Nanobody mutants against an alphaproteobacterial cold-shock protein

The target is a cold-shock protein from Alphaproteobacteria: MYGKITKFRPDLGYGVISAENGRKYRFAKGQILNSADPLIGEGVDFELVASRPAQIIMMAGSPWTAFGGAR

The starting nanobody, numbered sequentially along its chain: EVQLVESGGGVVQPGGSLRLSCAASGFTLRYYFMYWYRQAAGIERELIASILHRGSTKYVDSVKGRFTISRDNSENTMYLQMNSLRAEDTGLYYCARLKDNTHTLDLSNFYWGQGTLVTVSS

Here is the predicted structure of the unmutated complex.
């Protein structure tokens, strides 16, 4: 499932993902697997486990955008 | 400390095959986007292939159908299988991972290995 980070509190270590399904999910920084700091406006890929985000990957620098779907 | 070590380069005839390895340490390889670059003499490194964290792969047209990325998560190692090699495939091959908190594929934004030399000669 894809989404964007729309809020992040560095002092508290948590933020909000606004997901492609139109829902918002709270996440903790420690759930990010690829050691990237959350940035507001950046894309994420994640799973839902018991209605909570898990397995969060920051999509910054994704080869998906580097190769482009049309190219 | 993030480290990448390429191996498997060598000299082969046109039409031959090589399998390159990228041993990763200091991070869990399968959580990251991983890249293969190559550099021919006198030109800038070029992106040739990539693998997403979920295992989907992308290739530039010049290697598509001939090169295949794979990985072994238990060995924390990525591979590049190169078949039907051509003289223009000659160069130094690098595996790469983006540095933390980077947003573009500028060459300065990657961790690099030392490279492994591939020579395709008749």
């Amino acid at each position: 499932m894809y989404g964007k980070i729309t809020k992040f509190r560095p002092d508290l270590g948590y933020g909000v993902i606004s997901a492609e399904n139109g829902r918002k999910y709270r996440f903790a920084k420690g759930q990010i697997l690829n050691s990237a700091d959350p940035l507001i406006g950046e894309g994420v890929d994640f799973e839902l486990v018991a209605s909570r985000p898990a397995q969060i990957i920051m999509m910054a620098g994704s080869p998906w955008t580097a190769f482009g779907g049309a190219r | 400390e993030v480290q990448l070590v390429e191996s498997g380069g060598g000299v082969v005839q046109p039409g031959g095959s090589l399998r390159l390895s990228c041993a990763a340490s200091g991070f869990t390889l399968r959580y990251y986007f991983m890249y293969w670059y190559r550099q021919a003499a006198g030109i800038e490194r070029e992106l040739i292939a990539s693998i997403l964290h979920r295992g989907s792969t992308k290739y530039v047209d010049s290697v598509k159908g001939r090169f295949t990325i794979s990985r072994d998560n238990s060995e924390n190692t990525m591979y590049l299988q190169m078949n039907s090699l051509r003289a223009e495939d000659t160069g130094l091959y690098y595996c790469a991972r983006l540095k933390d908190n980077t947003h573009t594929l500028d060459l300065s934004n990657f961790y690099w290995g030392q490279g492994t030399l591939v020579t395709v000669s008749s």

All structures and binding effects described here are computed predictions, and none is a measurement.

Mutant F33L/S50I/T102Y is predicted to lower affinity relative to the starting design, which remains the running best. In the starting binder, F33 of CDR1 lies across target I57, M59, G61, S62 and P63, S50 of CDR2 sits against target P63, and T102 of CDR3 only grazes target A60. The mutant cannot be placed reliably on the target. Leucine may cover less surface than the ring, and isoleucine may crowd the proline, but the changes cannot be separated.

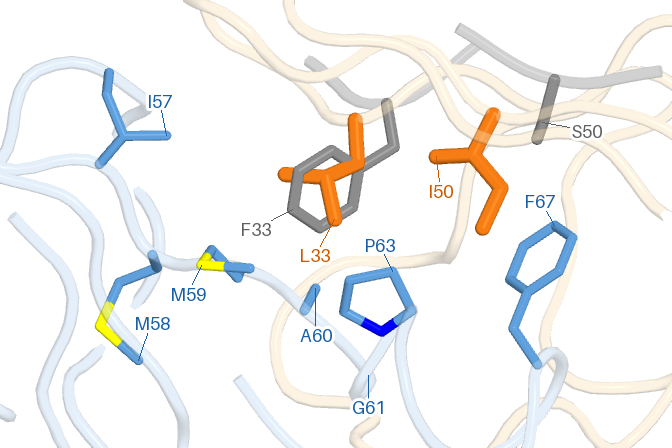
F33L and S50I near target I57, M59, G61 and P63, with old side chains in gray, new ones in orange and target residues in blue. Here and below, any dashes link polar atoms that lie close in one sampled model; the text goes by what most predictions agree on, which may be fewer bonds.

Mutant R54A/H103Q behaves in the model as a weaker binder than the running best. Alanine removes the charge with which R54 of CDR2 forms salt bridges to target D45 and E47, while glutamine replaces a CDR3 ring resting on target L39 and A60. No dependable complex emerges, so the lost charge pairing is only a plausible cause.

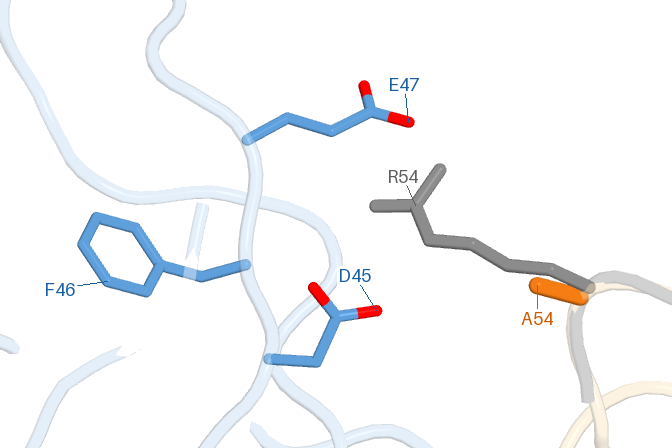
R54A, overlaid on the earlier design's pose, beside target D45 and E47.

For K58L/H103W, the predicted verdict is a gain, and both changes are carried forward. In CDR2, L58 keeps the lysine's contacts with target W64 and F67 and adds target P63, a nonpolar patch that should suit an uncharged side chain. Binder W103 retains target L39 and A60 and extends to target A36. Elsewhere, binder H53 picks up target M59, and binder L105 leaves target G61. Either change, or both, could supply the benefit.

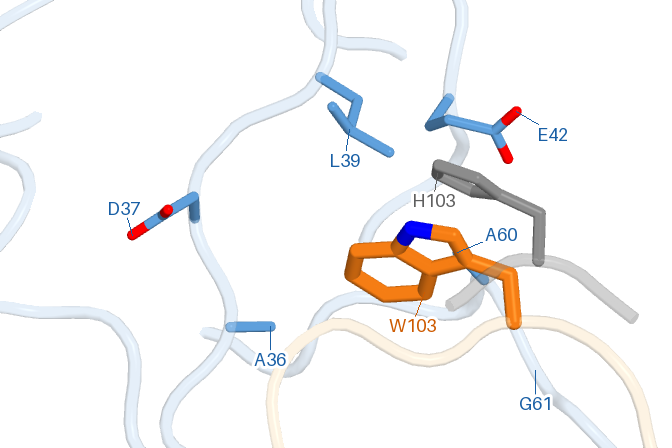
H103W among target A36, L39, E42 and A60.

Set against the running best, H53F/N101M is computed to be far worse. Binder H53, in CDR2, hydrogen-bonds to target D45 while touching target I57 and M59, and N101, in CDR3, hydrogen-bonds to the side chain and backbone of target D37. The mutant's position on the target is unresolved. Phenylalanine keeps a ring but has no donor for the aspartate, which may be part of the cost.

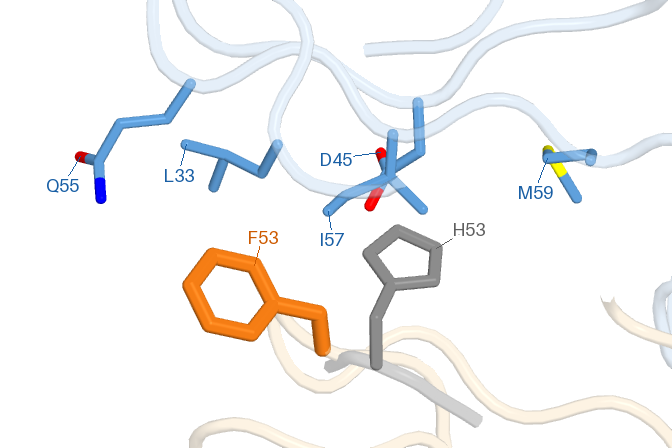
H53F next to target D45, I57 and M59.

When it comes to F33P/L58R, predicted binding gets much worse, and no trustworthy bound structure results. Proline removes the broad ring covering target I57, M59 and G61 through P63, and it also restricts the CDR1 backbone. Arginine brings a positive charge back to where the binder's leucine meets target P63, W64 and F67. Both could disturb the packing around the same target proline.

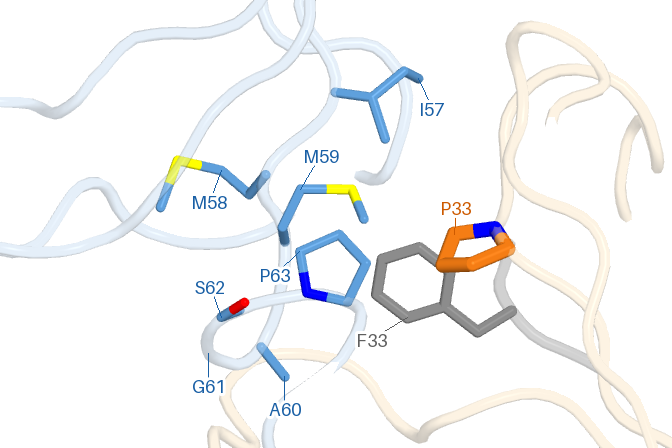
F33P facing the target stretch from I57 to P63.

With F33Y/L58R/W103N, modelled binding comes out far weaker than for the running best. Tyrosine preserves the ring at binder position 33 but adds a hydroxyl, which may lack room against the target near G61. Asparagine replaces the tryptophan lying on target A36, L39 and A60. The new contacts cannot be read with confidence, and since this mutant shares L58R with the previous one, neither isolates the effect of replacing F33.

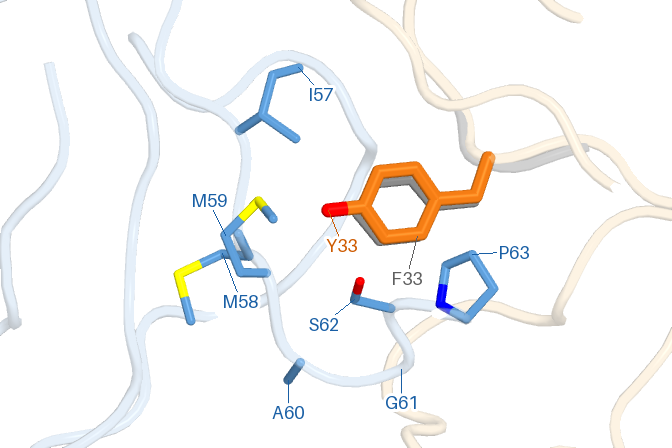
F33Y, superimposed on the earlier design's pose, with target I57 through P63.

Mutant H53R/N101S is predicted to lower affinity sharply, and it has no well-defined placement. Both new side chains can form hydrogen bonds, but arginine is longer than the histidine that meets target D45, and serine is shorter than the asparagine that meets target D37. Keeping both positions polar is evidently not enough. One possibility is that the compact histidine fits between target D45, I57 and M59 in a way arginine cannot.

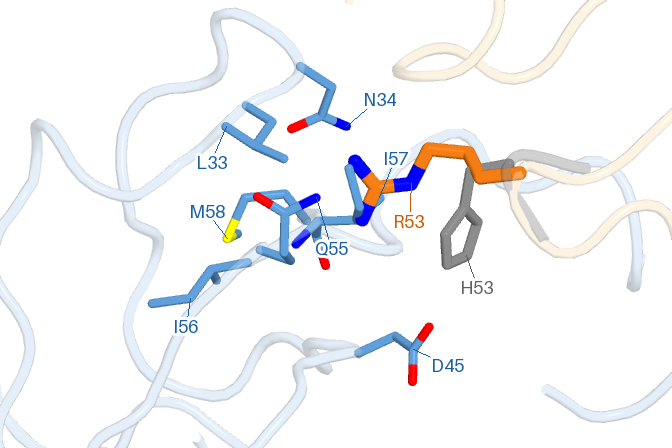
H53R, placed on the earlier design's pose, near target D45, Q55 and I57.

Mutant L52F/Y59W behaves as an improved binder in the prediction and becomes the running best. Both changes lie in CDR2. F52 touches target P63 and W64 just as leucine does, and W59, like the tyrosine before it, only brushes target F67. Binder framework residue L47 gains target A66, while binder S50 and R54 lose packing against target F67 and D45, respectively. An aromatic ring may sit better against proline and tryptophan, but the contacts do not clearly explain the gain.

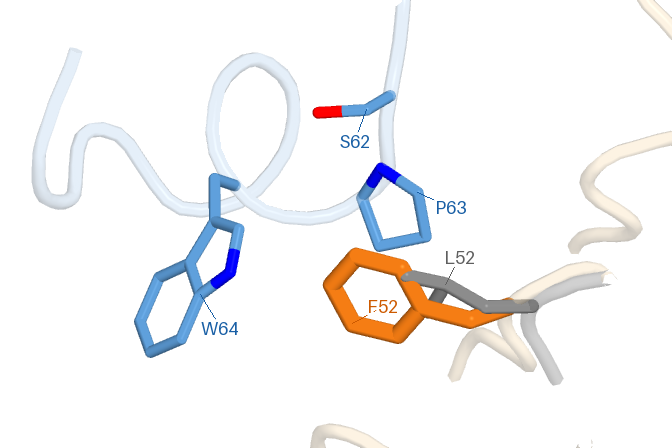
L52F alongside target S62, P63 and W64.

The computed verdict on D100E/N101V/W103N is a gain, and all three CDR3 changes join the running best. Binder D100 scarcely reaches target S35, and E100 has no lasting contact. V101 gives up the hydrogen bonds to target D37 and settles against target A36 and A60, small nonpolar partners for a valine.

Binder N103 loses the tryptophan's contacts with target A36 and L39 but keeps target A60, rests against target T65, and hydrogen-bonds to target E42, T65 and the G61 backbone. The unchanged binder T102 also forms a backbone-to-backbone hydrogen bond with target G61. This new network probably outweighs what is lost. W103N also occurs in the much weaker F33Y/L58R/W103N, so either its companions cause that loss or its value depends on the surrounding residues.

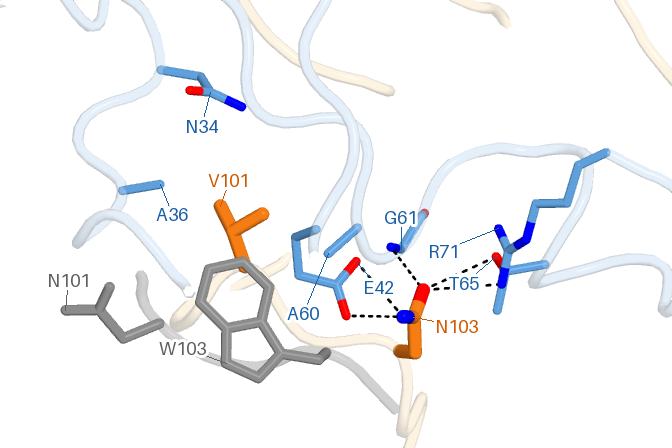
W103N and N101V with target A36, E42, A60, G61 and T65.

Compared with the running best, Y32A/L58N/L98R is predicted to be much worse. Alanine removes the CDR1 tyrosine that leans on target N34 and hydrogen-bonds to target S35. Asparagine puts a polar amide at the position facing target P63, W64 and F67, and arginine puts a long, charged side chain where L98 of CDR3 meets target G61. Without a reliable complex, any of these could be responsible.

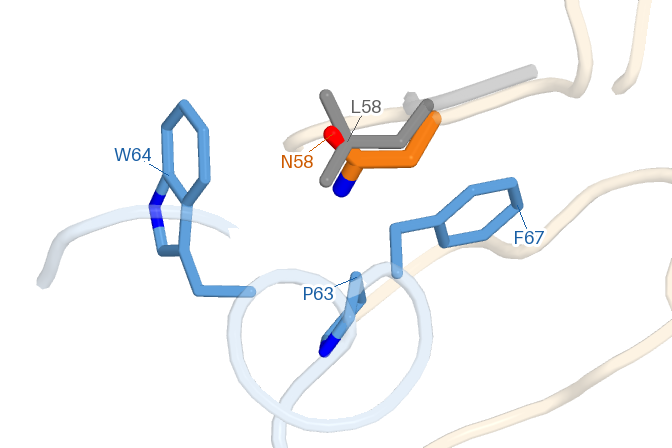
L58N, overlaid on the earlier design's pose, beside target P63, W64 and F67.

As for F33I/F52Y, expected binding gets far worse, and the bound arrangement is uncertain. In the running best, binder F33 covers target M59, G61, S62 and P63, and binder F52 now touches target M59 as well as P63 and W64. The two rings thus share one patch. Branched isoleucine cannot reproduce a flat aromatic face, and the tyrosine hydroxyl may be costly to bury there.

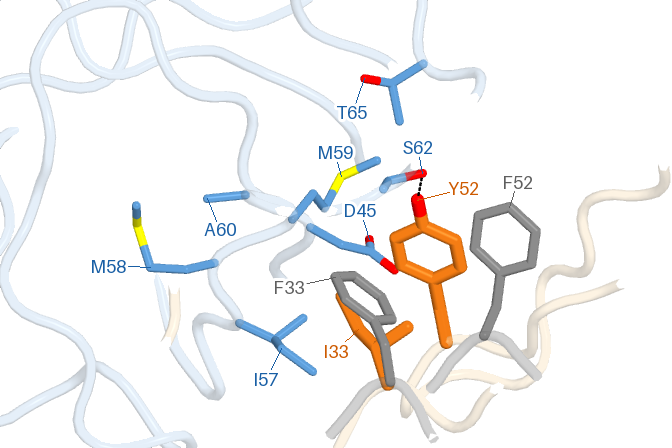
F33I and F52Y near target I57, M59 and S62.

With F33L/H53M/V101M, predicted binding comes out much weaker than for the running best. Leucine removes the ring over target M59 and P63, M53 cannot donate the histidine's hydrogen bond to target D45, and M101 is longer than the valine fitted against target A36 and A60. No convincing complex is obtained. The result suggests that hydrophobic character alone cannot stand in for shape and polar pairing.

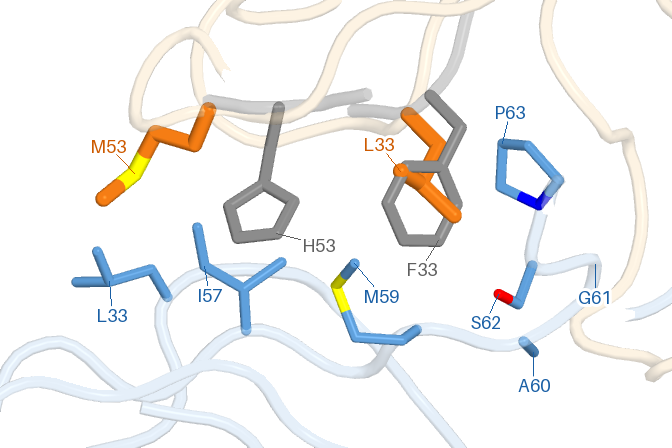
F33L and H53M with target I57, M59, G61 and P63.

Mutant F52D/W59Y/V101N is predicted to reduce affinity and is not kept. Binder D52 still touches target P63 but loses target M59 and W64. The other two changes restore starting residues: Y59 stays at the fringe of target F67, and N101 leaves target A36 while touching target A60 and hydrogen-bonding to its backbone. Binder V60 gains target F67, and binder L105 loses target T65. A short, charged side chain on the nonpolar patch is a likely contributor, though the reversions may also matter.

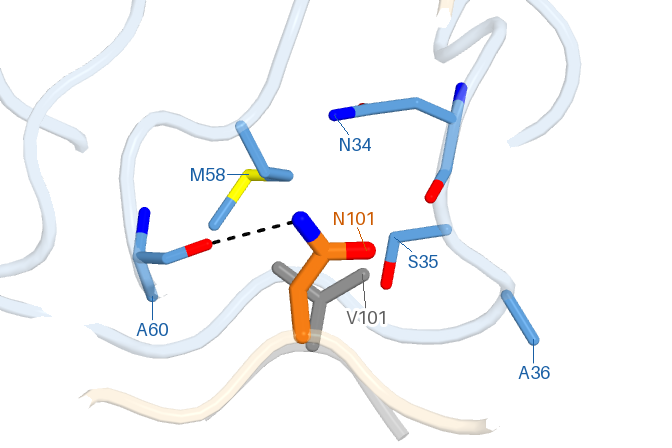
V101N near target N34, A36 and A60.

Mutant S50I/L105S behaves in the model as a severely compromised binder, with no settled position on the target. In the running best, the small S50 sits against target P63, and L105 of CDR3 lies on target T65 and A66. Isoleucine may overfill the first site, while serine may leave the second uncovered.

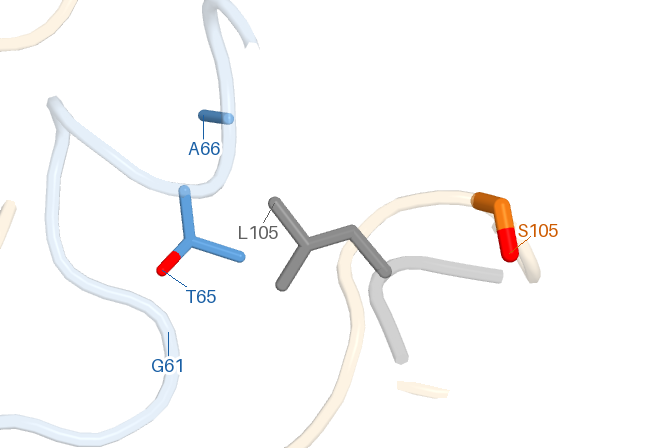
L105S, superimposed on the earlier design's pose, with target G61, T65 and A66.

For Y31H/F52L/L58I, the predicted verdict is a large loss, although most contacts at the changed positions survive. H31 in CDR1 still meets target L33, and binder I58 still meets target P63, W64 and F67. Binder L52 keeps target P63 and W64 but loses target M59. Farther away, binder N103 loses its hydrogen bond and packing with target T65, and binder L98 leaves target G61, while binder V60 and V101 gain target F67 and N34, respectively. A shift in CDR3 may contribute, but the contacts only partly explain so large a drop.

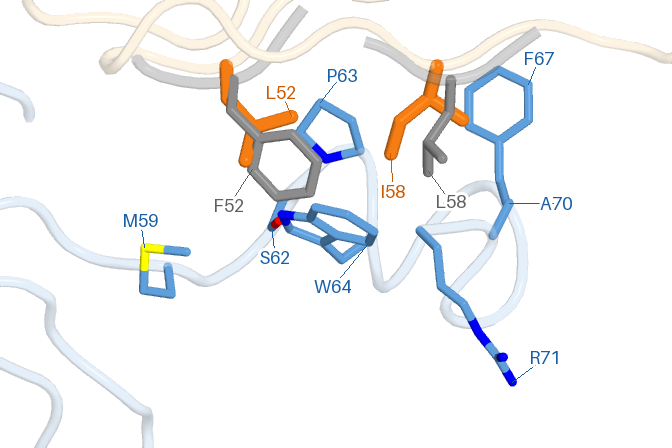
L58I and F52L against target M59, P63, W64 and F67.

Relative to the running best, Y32R/S50I is computed to be far worse, and its bound geometry is undetermined. Arginine replaces the ring and hydroxyl that engage target N34 and S35, and isoleucine again adds bulk beside target P63. Every mutant carrying S50I loses ground, which is consistent with a tight site, although that change never appears alone.

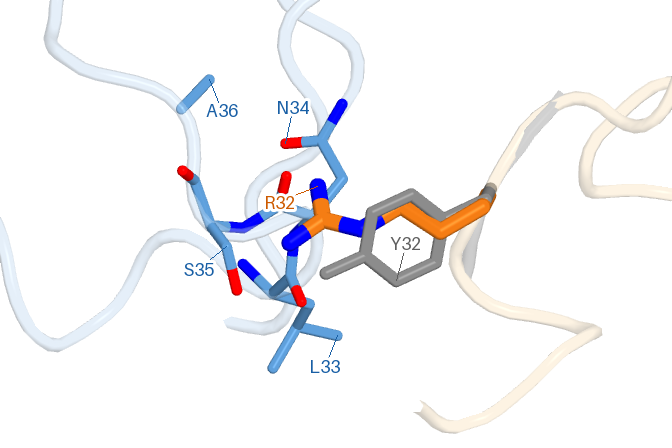
Y32R, placed on the earlier design's pose, beside target N34 and S35.

The overall best design carries L52F/K58L/Y59W/D100E/N101V/H103N relative to the start. It is predicted to bind far better than the starting nanobody, with moderate confidence in the modelled interface.

Its sequence is: EVQLVESGGGVVQPGGSLRLSCAASGFTLRYYFMYWYRQAAGIERELIASIFHRGSTLWVDSVKGRFTISRDNSENTMYLQMNSLRAEDTGLYYCARLKEVTNTLDLSNFYWGQGTLVTVSS

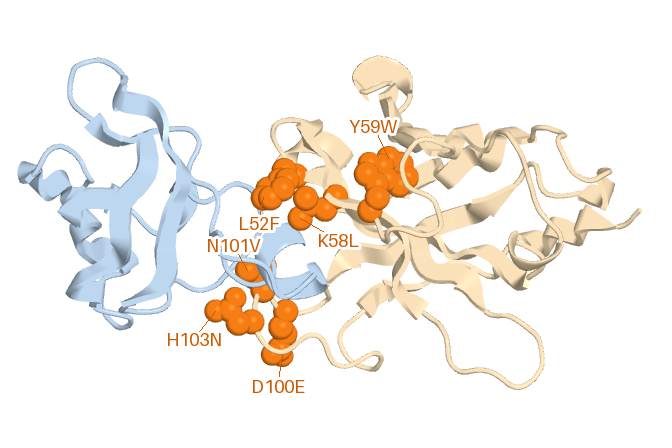
The whole final complex, with the target in pale blue, the binder in pale orange and the side chains that differ from the start as orange spheres.

The predictions favor a binder that covers the target stretch from M59 to F67 with well-fitted nonpolar side chains. Phenylalanines at binder positions 33 and 52 share target M59 and P63, leucine at 58 meets target P63, W64 and F67, and a small serine at 50 fits beside the proline. Binder L47, L98 and L105 extend this cover over target G61, T65, A66 and F67.

Around that core, the predictions favor precisely placed polar groups. Binder H53 and R54 pair with target D45, binder Y32 with target S35, and binder Y35 with the target G61 backbone. In CDR3, the preferred combination has a compact valine at 101 against target A36 and A60, the T102 backbone bonded to target G61, and an asparagine at 103 bonded to target E42, G61 and T65. Binder positions 59 and 100 make little direct contact.

The changes to avoid, according to the predictions, are replacing binder F33, H53 or Y32, adding bulk at 50, putting aspartate at 52 or arginine or asparagine at 58, and shortening R54 or L105. Even similar side chains at 33, 52 and 58 accompany large predicted losses. Because every mutant combines several changes, these preferences are inferences from combinations rather than effects established one residue at a time.